# Variants of a nanobody against a Cytophagia carboxypeptidase regulatory-like domain-containing protein

The target is a carboxypeptidase regulatory-like domain-containing protein from Cytophagia.

Target sequence, possibly a single domain: MKRLLMIVLLAGAAMAMPNEAEAQIFSTKLRLTVLDELGNIVKGAEVALYKTEADYAREENPVQEPMLTDQKGRVTFKKLTPMSYWVVVRKGDKDNAGGGEIVSKLEEGKLNKANVVISDGL

Starting nanobody: EVQLVESGGGLVQPGGSLTLSCAASGFSISGYNMAWYRQAPGKKRELVAFIDDKGSTIYMDSVKGRFTISRDNAKNSVYLQMNSLRAEDTAVYYCAASPANILEWSWGQGTLVTVSS

Predicted structure:
Amino acid sequence: MKRLLMIVLLAGAAMAMPNEAEAQIFSTKLRLTVLDELGNIVKGAEVALYKTEADYAREENPVQEPMLTDQKGRVTFKKLTPMSYWVVVRKGDKDNAGGGEIVSKLEEGKLNKANVVISDGL
Amino acid sequence: EVQLVESGGGLVQPGGSLTLSCAASGFSISGYNMAWYRQAPGKKRELVAFIDDKGSTIYMDSVKGRFTISRDNAKNSVYLQMNSLRAEDTAVYYCAASPANILEWSWGQGTLVTVSS
Repeated sequence: MKRLLMIVLLAGAAMAMPNEAEAQIFSTKLRLTVLDELGNIVKGAEVALYKTEADYAREENPVQEPMLTDQKGRVTFKKLTPMSYWVVVRKGDKDNAGGGEIVSKLEEGKLNKANVVISDGL
Repeated sequence: EVQLVESGGGLVQPGGSLTLSCAASGFSISGYNMAWYRQAPGKKRELVAFIDDKGSTIYMDSVKGRFTISRDNAKNSVYLQMNSLRAEDTAVYYCAASPANILEWSWGQGTLVTVSS
């Protein structure tokens, strides 16, 4: 990850340059690639993130609007708080229930990457 | 091949303590997220405690302050210290592992914990 080192000069330079912490917070991203149990990418899978087990269990209050995976089976959530998240992925009768629902704590200011496997009934 | 073997389950009185162990073989846990799940009769398997590859933890609310997950990468093992046990903690406890970058649990066979009220 490229780190932006900011040297804040008095007054003018400080106002023109975002501080490194703010830029990294706004650039904390999570890219999820959705795969089936055979390792094929899955286009059009719905992906939602939750901050808590309770929200995940009820599928309420997603962190951001749920997104659909693209032609490469990917979604990217941007401007995330650097924490762990609960993940729900669905396509047709397949989901990730019992198969892996928690992302490691995100590294601040980075594009964090993970694969999620969905199946008919893990 | 990933293998997870749980041990330490048994019968315990309410208010008692148990330590569960999960010995991993066929891989190093150092790049893995690890978790304990449990399943009581007639209920869905539910997360108890999670520890990521960097040691960050999550606990279900009903066990916070009573249970502690820990990992020992040198011994390739994960532990669940269970204190102040209650009847509702009765379940089969499962160890789970996945690479930190692949959300796909591999499961142990489980160890039974019975808390007699």

All structures and binding effects described here are computed, and none has been measured.

1. F50V and L103Y together are strongly disfavored by the calculation, so the starting nanobody remains the template, the best design so far. In the binder's CDR2, Phe50 rests against target Ile102, which the smaller valine only grazes. In CDR3, Leu103 lies among target Gly100, Ile102, Val103 and Val116. Tyrosine keeps only Val103 of these, reaching instead to Ala114 and hydrogen bonding to Ser104, and the pose shifts. Either change could be responsible.

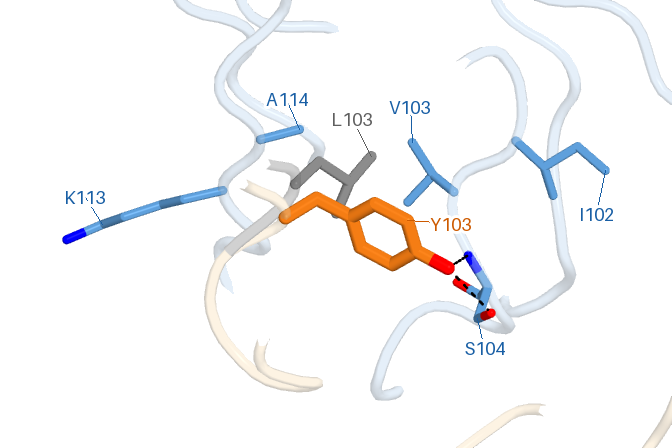
L103Y near target Ile102, Val103, Ser104 and Ala114, with the old binder laid onto the new pose, the old side chain gray, the new one orange and target residues blue. Throughout, dashed lines are the polar contacts of just the one model drawn; only those that persist from model to model count as bonds in the text.

2. Computed binding goes down with I58T and E104Q. In CDR2, Thr58 meets target Trp86 and Ile102, whereas isoleucine only brushes Ser84 and Ile102. In CDR3, Gln104 still touches target Val117 but loses the backbone hydrogen bond to Gly99, which may outweigh the added packing.

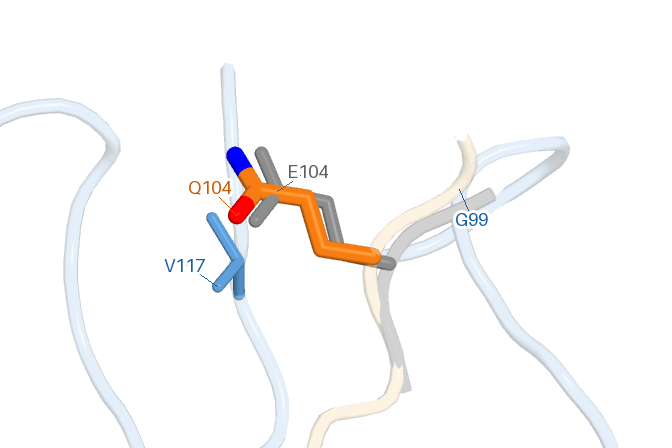
E104Q beside target Gly99 and Val117.

3. I58V with N101W is predicted to strengthen binding, and both enter the template. Binder Val58 settles against target Trp86 and Ile102, a nonpolar patch suited to its methyl groups. In CDR3, Trp101 makes the same backbone hydrogen bond to target Asn115 as asparagine does. The contacts point toward valine, but this trial cannot divide the credit.

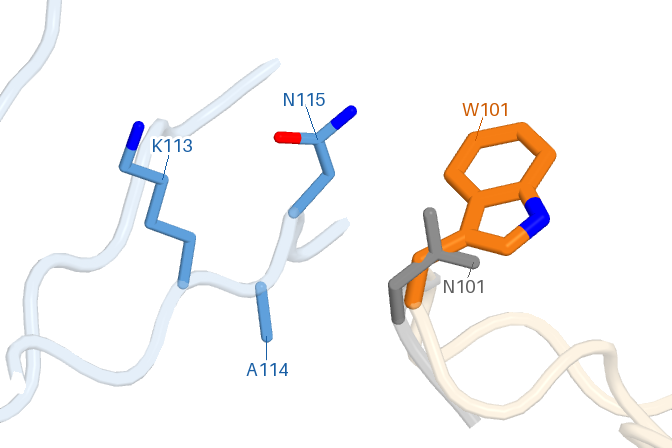
N101W with target Lys113, Ala114 and Asn115.

4. V58T is predicted to destabilize the complex greatly. Threonine has valine's shape with a hydroxyl in place of one methyl, and here it loses hold of target Trp86 and Ile102. It reaches them in trial 2, also without a net gain, so this patch probably prefers a wholly nonpolar partner.

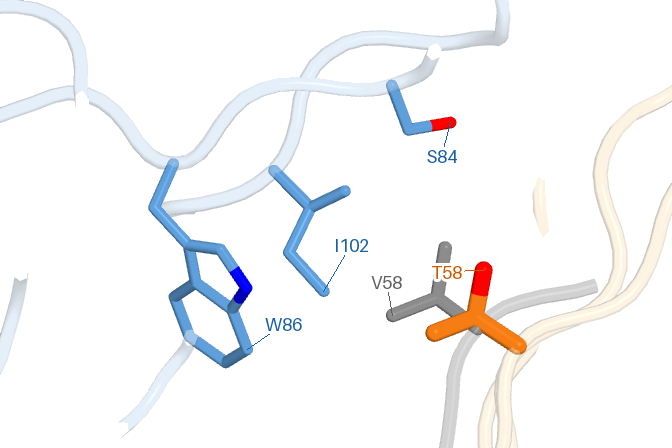
V58T near target Ser84, Trp86 and Ile102.

5. The CDR2 changes F50L and D53Y are predicted to be severely damaging. Binder Leu50 still contacts target Ile102, and Tyr53 gains a hydrogen bond to target Glu107, where aspartate only skims Ser104. However, binder Asp52 loses its hydrogen bond to the backbone of target Lys105, and binder Glu104 and Trp105 lose theirs to Gly99. The new bond apparently cannot compensate.

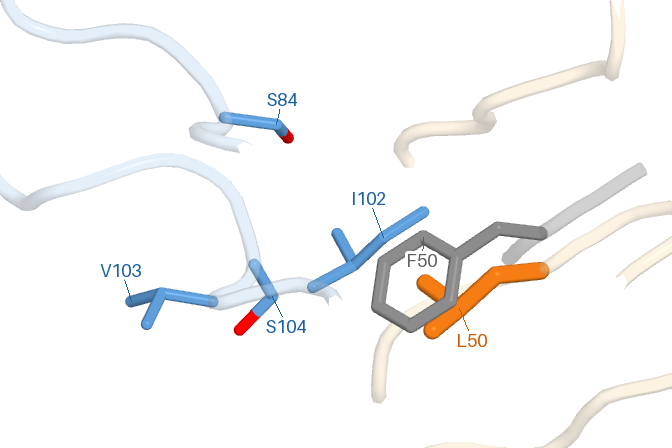
F50L beside target Ile102, Val103 and Ser104.

6. S56N and I102L are favored by the calculation and join the template. In CDR2, Asn56 lies against target Lys105, as serine does. In CDR3, binder Ile102 touches target Asn115 and Val117, while its leucine replacement keeps only Asn115. These contacts do not explain the gain.

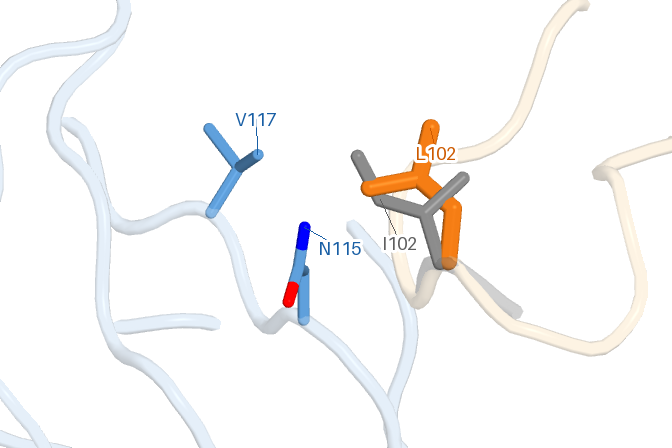
I102L with target Asn115 and Val117.

7. N56Y is predicted to be tolerated, with binding about unchanged, and the template keeps asparagine. The larger ring retains target Lys105 and also reaches Ser84. That gain may be offset elsewhere, since binder Val58 leaves target Trp86 and binder Glu46 approaches the like-charged target Glu53.

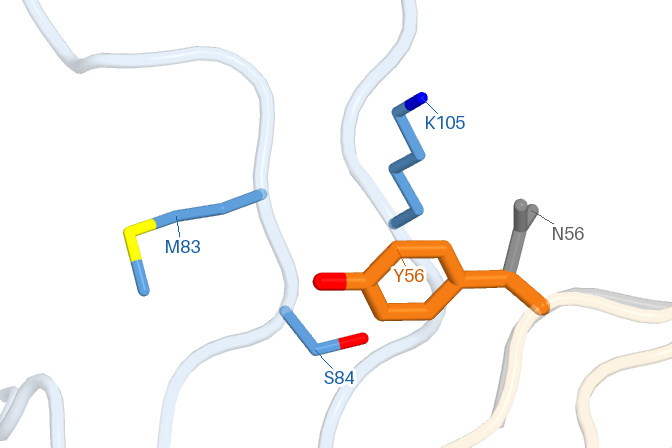
N56Y near target Met83, Ser84 and Lys105.

8. L103Y alone is predicted to weaken binding. The template's Leu103 nestles among target Val87, Gly100, Ile102, Val103 and Val116, while its backbone pairs with Asn115 and Val117 on a target strand. Tyrosine gains a hydrogen bond to the backbone of target Ser104 but gives up that pairing, along with Val87, Gly100 and Val116. The pose shifts again, suggesting that the long, polar-tipped ring does not fit leucine's space.

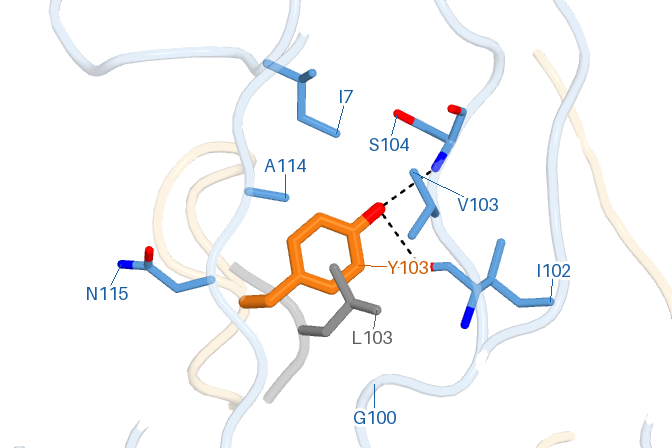
L103Y among target Gly100, Ile102, Val103, Ser104, Ala114 and Asn115.

9. With V58I and L103V, computed binding goes down. Binder Ile58 loses target Trp86 and retains only a faint touch on Ile102. The shorter binder Val103 picks up target Glu101 but no longer reaches target Val87 or Val103, and its backbone bond to Val117 disappears. Both nonpolar sites seem to depend on side-chain shape, though their shares are unresolved.

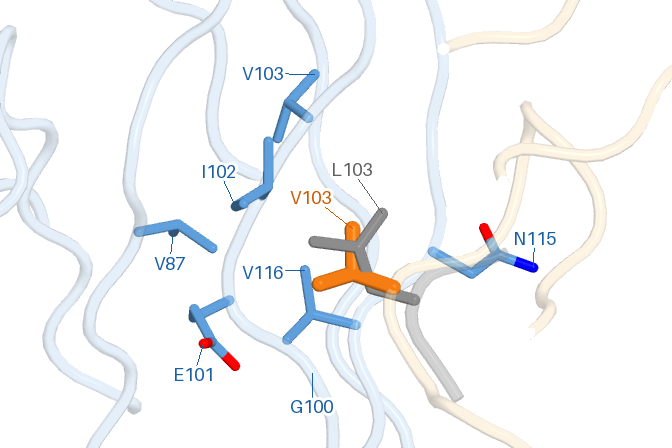
L103V with target Val87, Gly100, Glu101, Ile102 and Val116.

10. N56L combined with L103V is predicted to weaken binding sharply. Binder Leu56 loses contact with target Lys105. Valine at binder position 103 loses target Val87 and Ile102 and the backbone pairing with Asn115 and Val117. The pose shifts, and binder Trp101 also releases Asn115. The larger penalty than in trial 9 suggests that Leu56 adds a cost, at least in this combination.

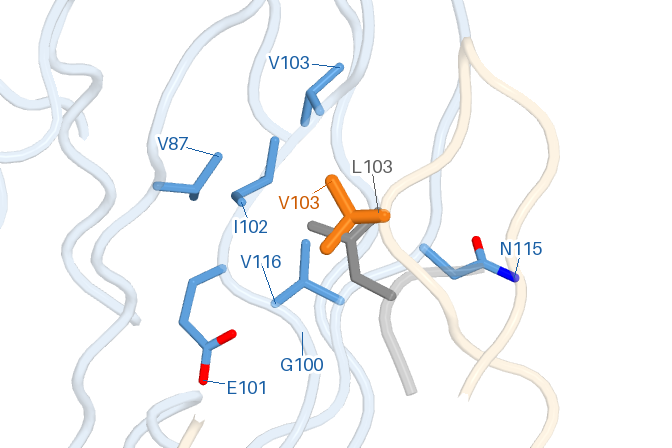
L103V near target Gly100, Val103, Asn115 and Val116.

11. L103T is disfavored by the calculation. Threonine hydrogen bonds to the backbone of target Asn115 and Val116 but abandons all of leucine's nonpolar packing, and binder Asn33 loses its hydrogen bond to target Ser104. As with tyrosine, new polar bonds appear to be a poor exchange for a well-filled hydrophobic site.

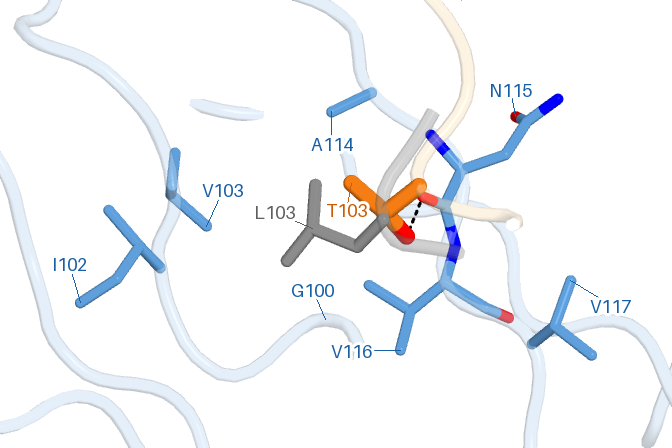
L103T among target Ile102, Val103, Asn115 and Val116.

12. F50L and A100V make computed binding go down steeply. Binder Leu50 still meets target Ile102, while Val100 in CDR3 lacks even alanine's light touch on target Ser104. Binder Asn33 and Asp52 lose their hydrogen bonds to the target, and Val58 leaves target Trp86. The Phe50 ring may support these surrounding contacts, although it is not changed in isolation.

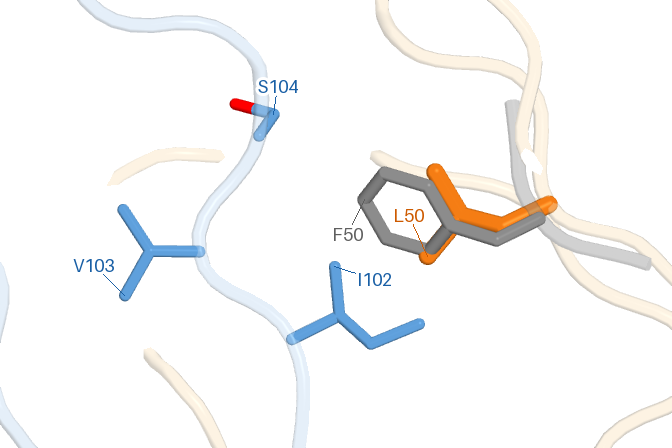
F50L with target Ile102, Val103 and Ser104.

13. K54S and W101Y are predicted to destabilize the complex. In CDR2, serine removes a positive charge near target Glu107, which the template's Lys54 touches only lightly. Binder Tyr101 keeps the backbone bond to target Asn115, but binder Glu104 and Trp105 lose theirs to Gly99. Lost attraction, a disturbed CDR3 or both could account for the result.

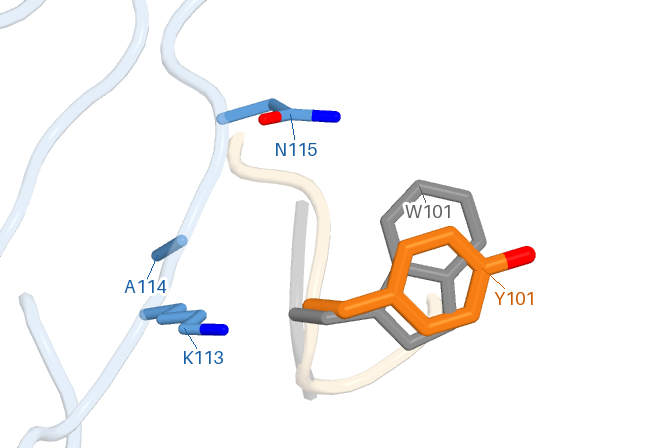
W101Y beside target Lys113, Ala114 and Asn115.

14. S98A is predicted to be advantageous and is carried into the template. Neither serine nor alanine at this CDR3 position makes lasting contact with the target, although framework residue Tyr37 now leans against target Glu101. Removing the hydroxyl may help the binder's loop settle, but direct contacts do not explain the gain.

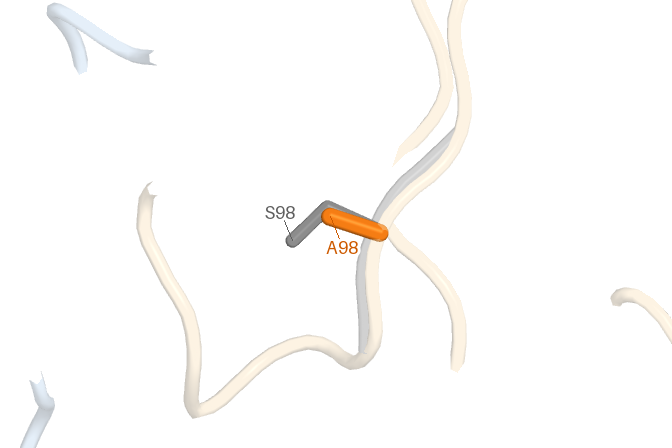
S98A, with no target residue close enough to be drawn.

15. N33E with W105T is heavily disfavored by the calculation. In the template, Asn33 of CDR1 hydrogen bonds to target Ser104, and Trp105 of CDR3 covers target Gly99 and Gly100. Glycines leave the backbone exposed, which suits a broad, flat ring. The variant cannot be placed reliably on the target, so its contacts and the role of each change are unknown.

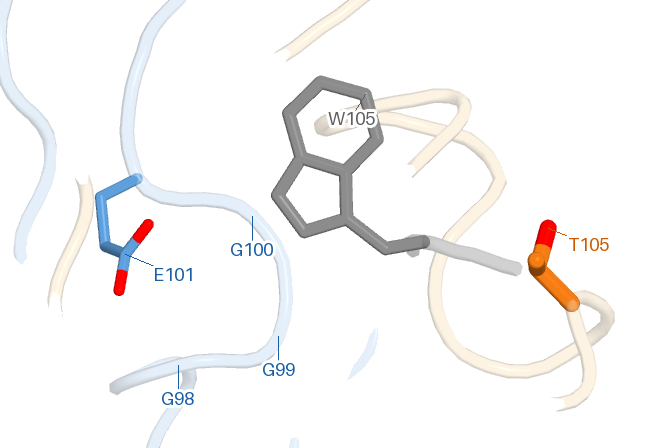
W105T near target Gly98 through Glu101, with the variant laid onto the earlier design's pose.

16. E104S and W105R are predicted to be highly damaging. Binder Ser104 stays against target Val117 and hydrogen bonds to its backbone, but no longer to Gly99. Binder Arg105 still contacts target Gly99 but leaves Gly100, and Leu103 loses its backbone bond to target Val117. The new side chains seem less able to hold CDR3 between the target's glycine loop and strand.

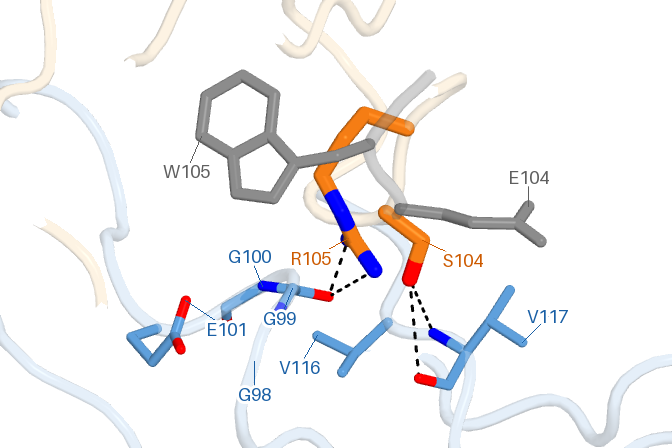
W105R and E104S with target Gly99, Gly100, Val116 and Val117.

The best design is the template from trial 14, carrying S56N, I58V, S98A, N101W and I102L. The calculation strongly favors it over the start, and its interface is predicted with confidence.

Final nanobody: EVQLVESGGGLVQPGGSLTLSCAASGFSISGYNMAWYRQAPGKKRELVAFIDDKGNTVYMDSVKGRFTISRDNAKNSVYLQMNSLRAEDTAVYYCAAAPAWLLEWSWGQGTLVTVSS

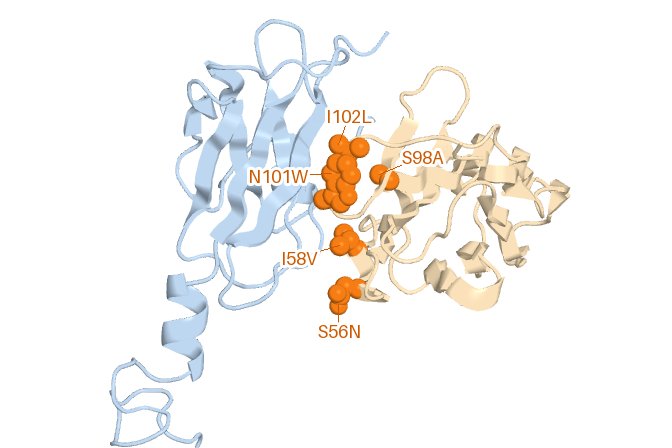
The final complex, with the target pale blue, the binder pale orange and side chains that differ from the start as orange spheres.

The predictions favor a binder whose CDR3 backbone hydrogen bonds to target Asn115 and Val117 through positions 101 and 103, and to target Gly99 through 104 and 105. Leucine suits binder position 103, filling the nonpolar site by target Ile102 and Val116, and tryptophan at 105 covers the glycine loop. Binder Val58 and framework Leu47 cover target Trp86 and Ile102, with Phe50 also against Ile102. Polar contacts surround these sites: binder Asn33, Tyr37 and Asp52 hydrogen bond to target Ser104, Glu101 and the Lys105 backbone, respectively, and binder Lys54 forms a salt bridge with target Glu107. Alanine is preferred to serine at binder position 98, while Asn56, Trp101 and Leu102 are favored only as parts of paired changes.

The clearest things to avoid in the binder, by these predictions, are threonine at 58 and tyrosine or threonine at 103. Paired changes also argue against shortening Leu103 to valine or replacing Phe50, Glu104 or Trp105. Overall, the calculation prefers close nonpolar fit and intact backbone pairing to new side-chain hydrogen bonds gained at their expense.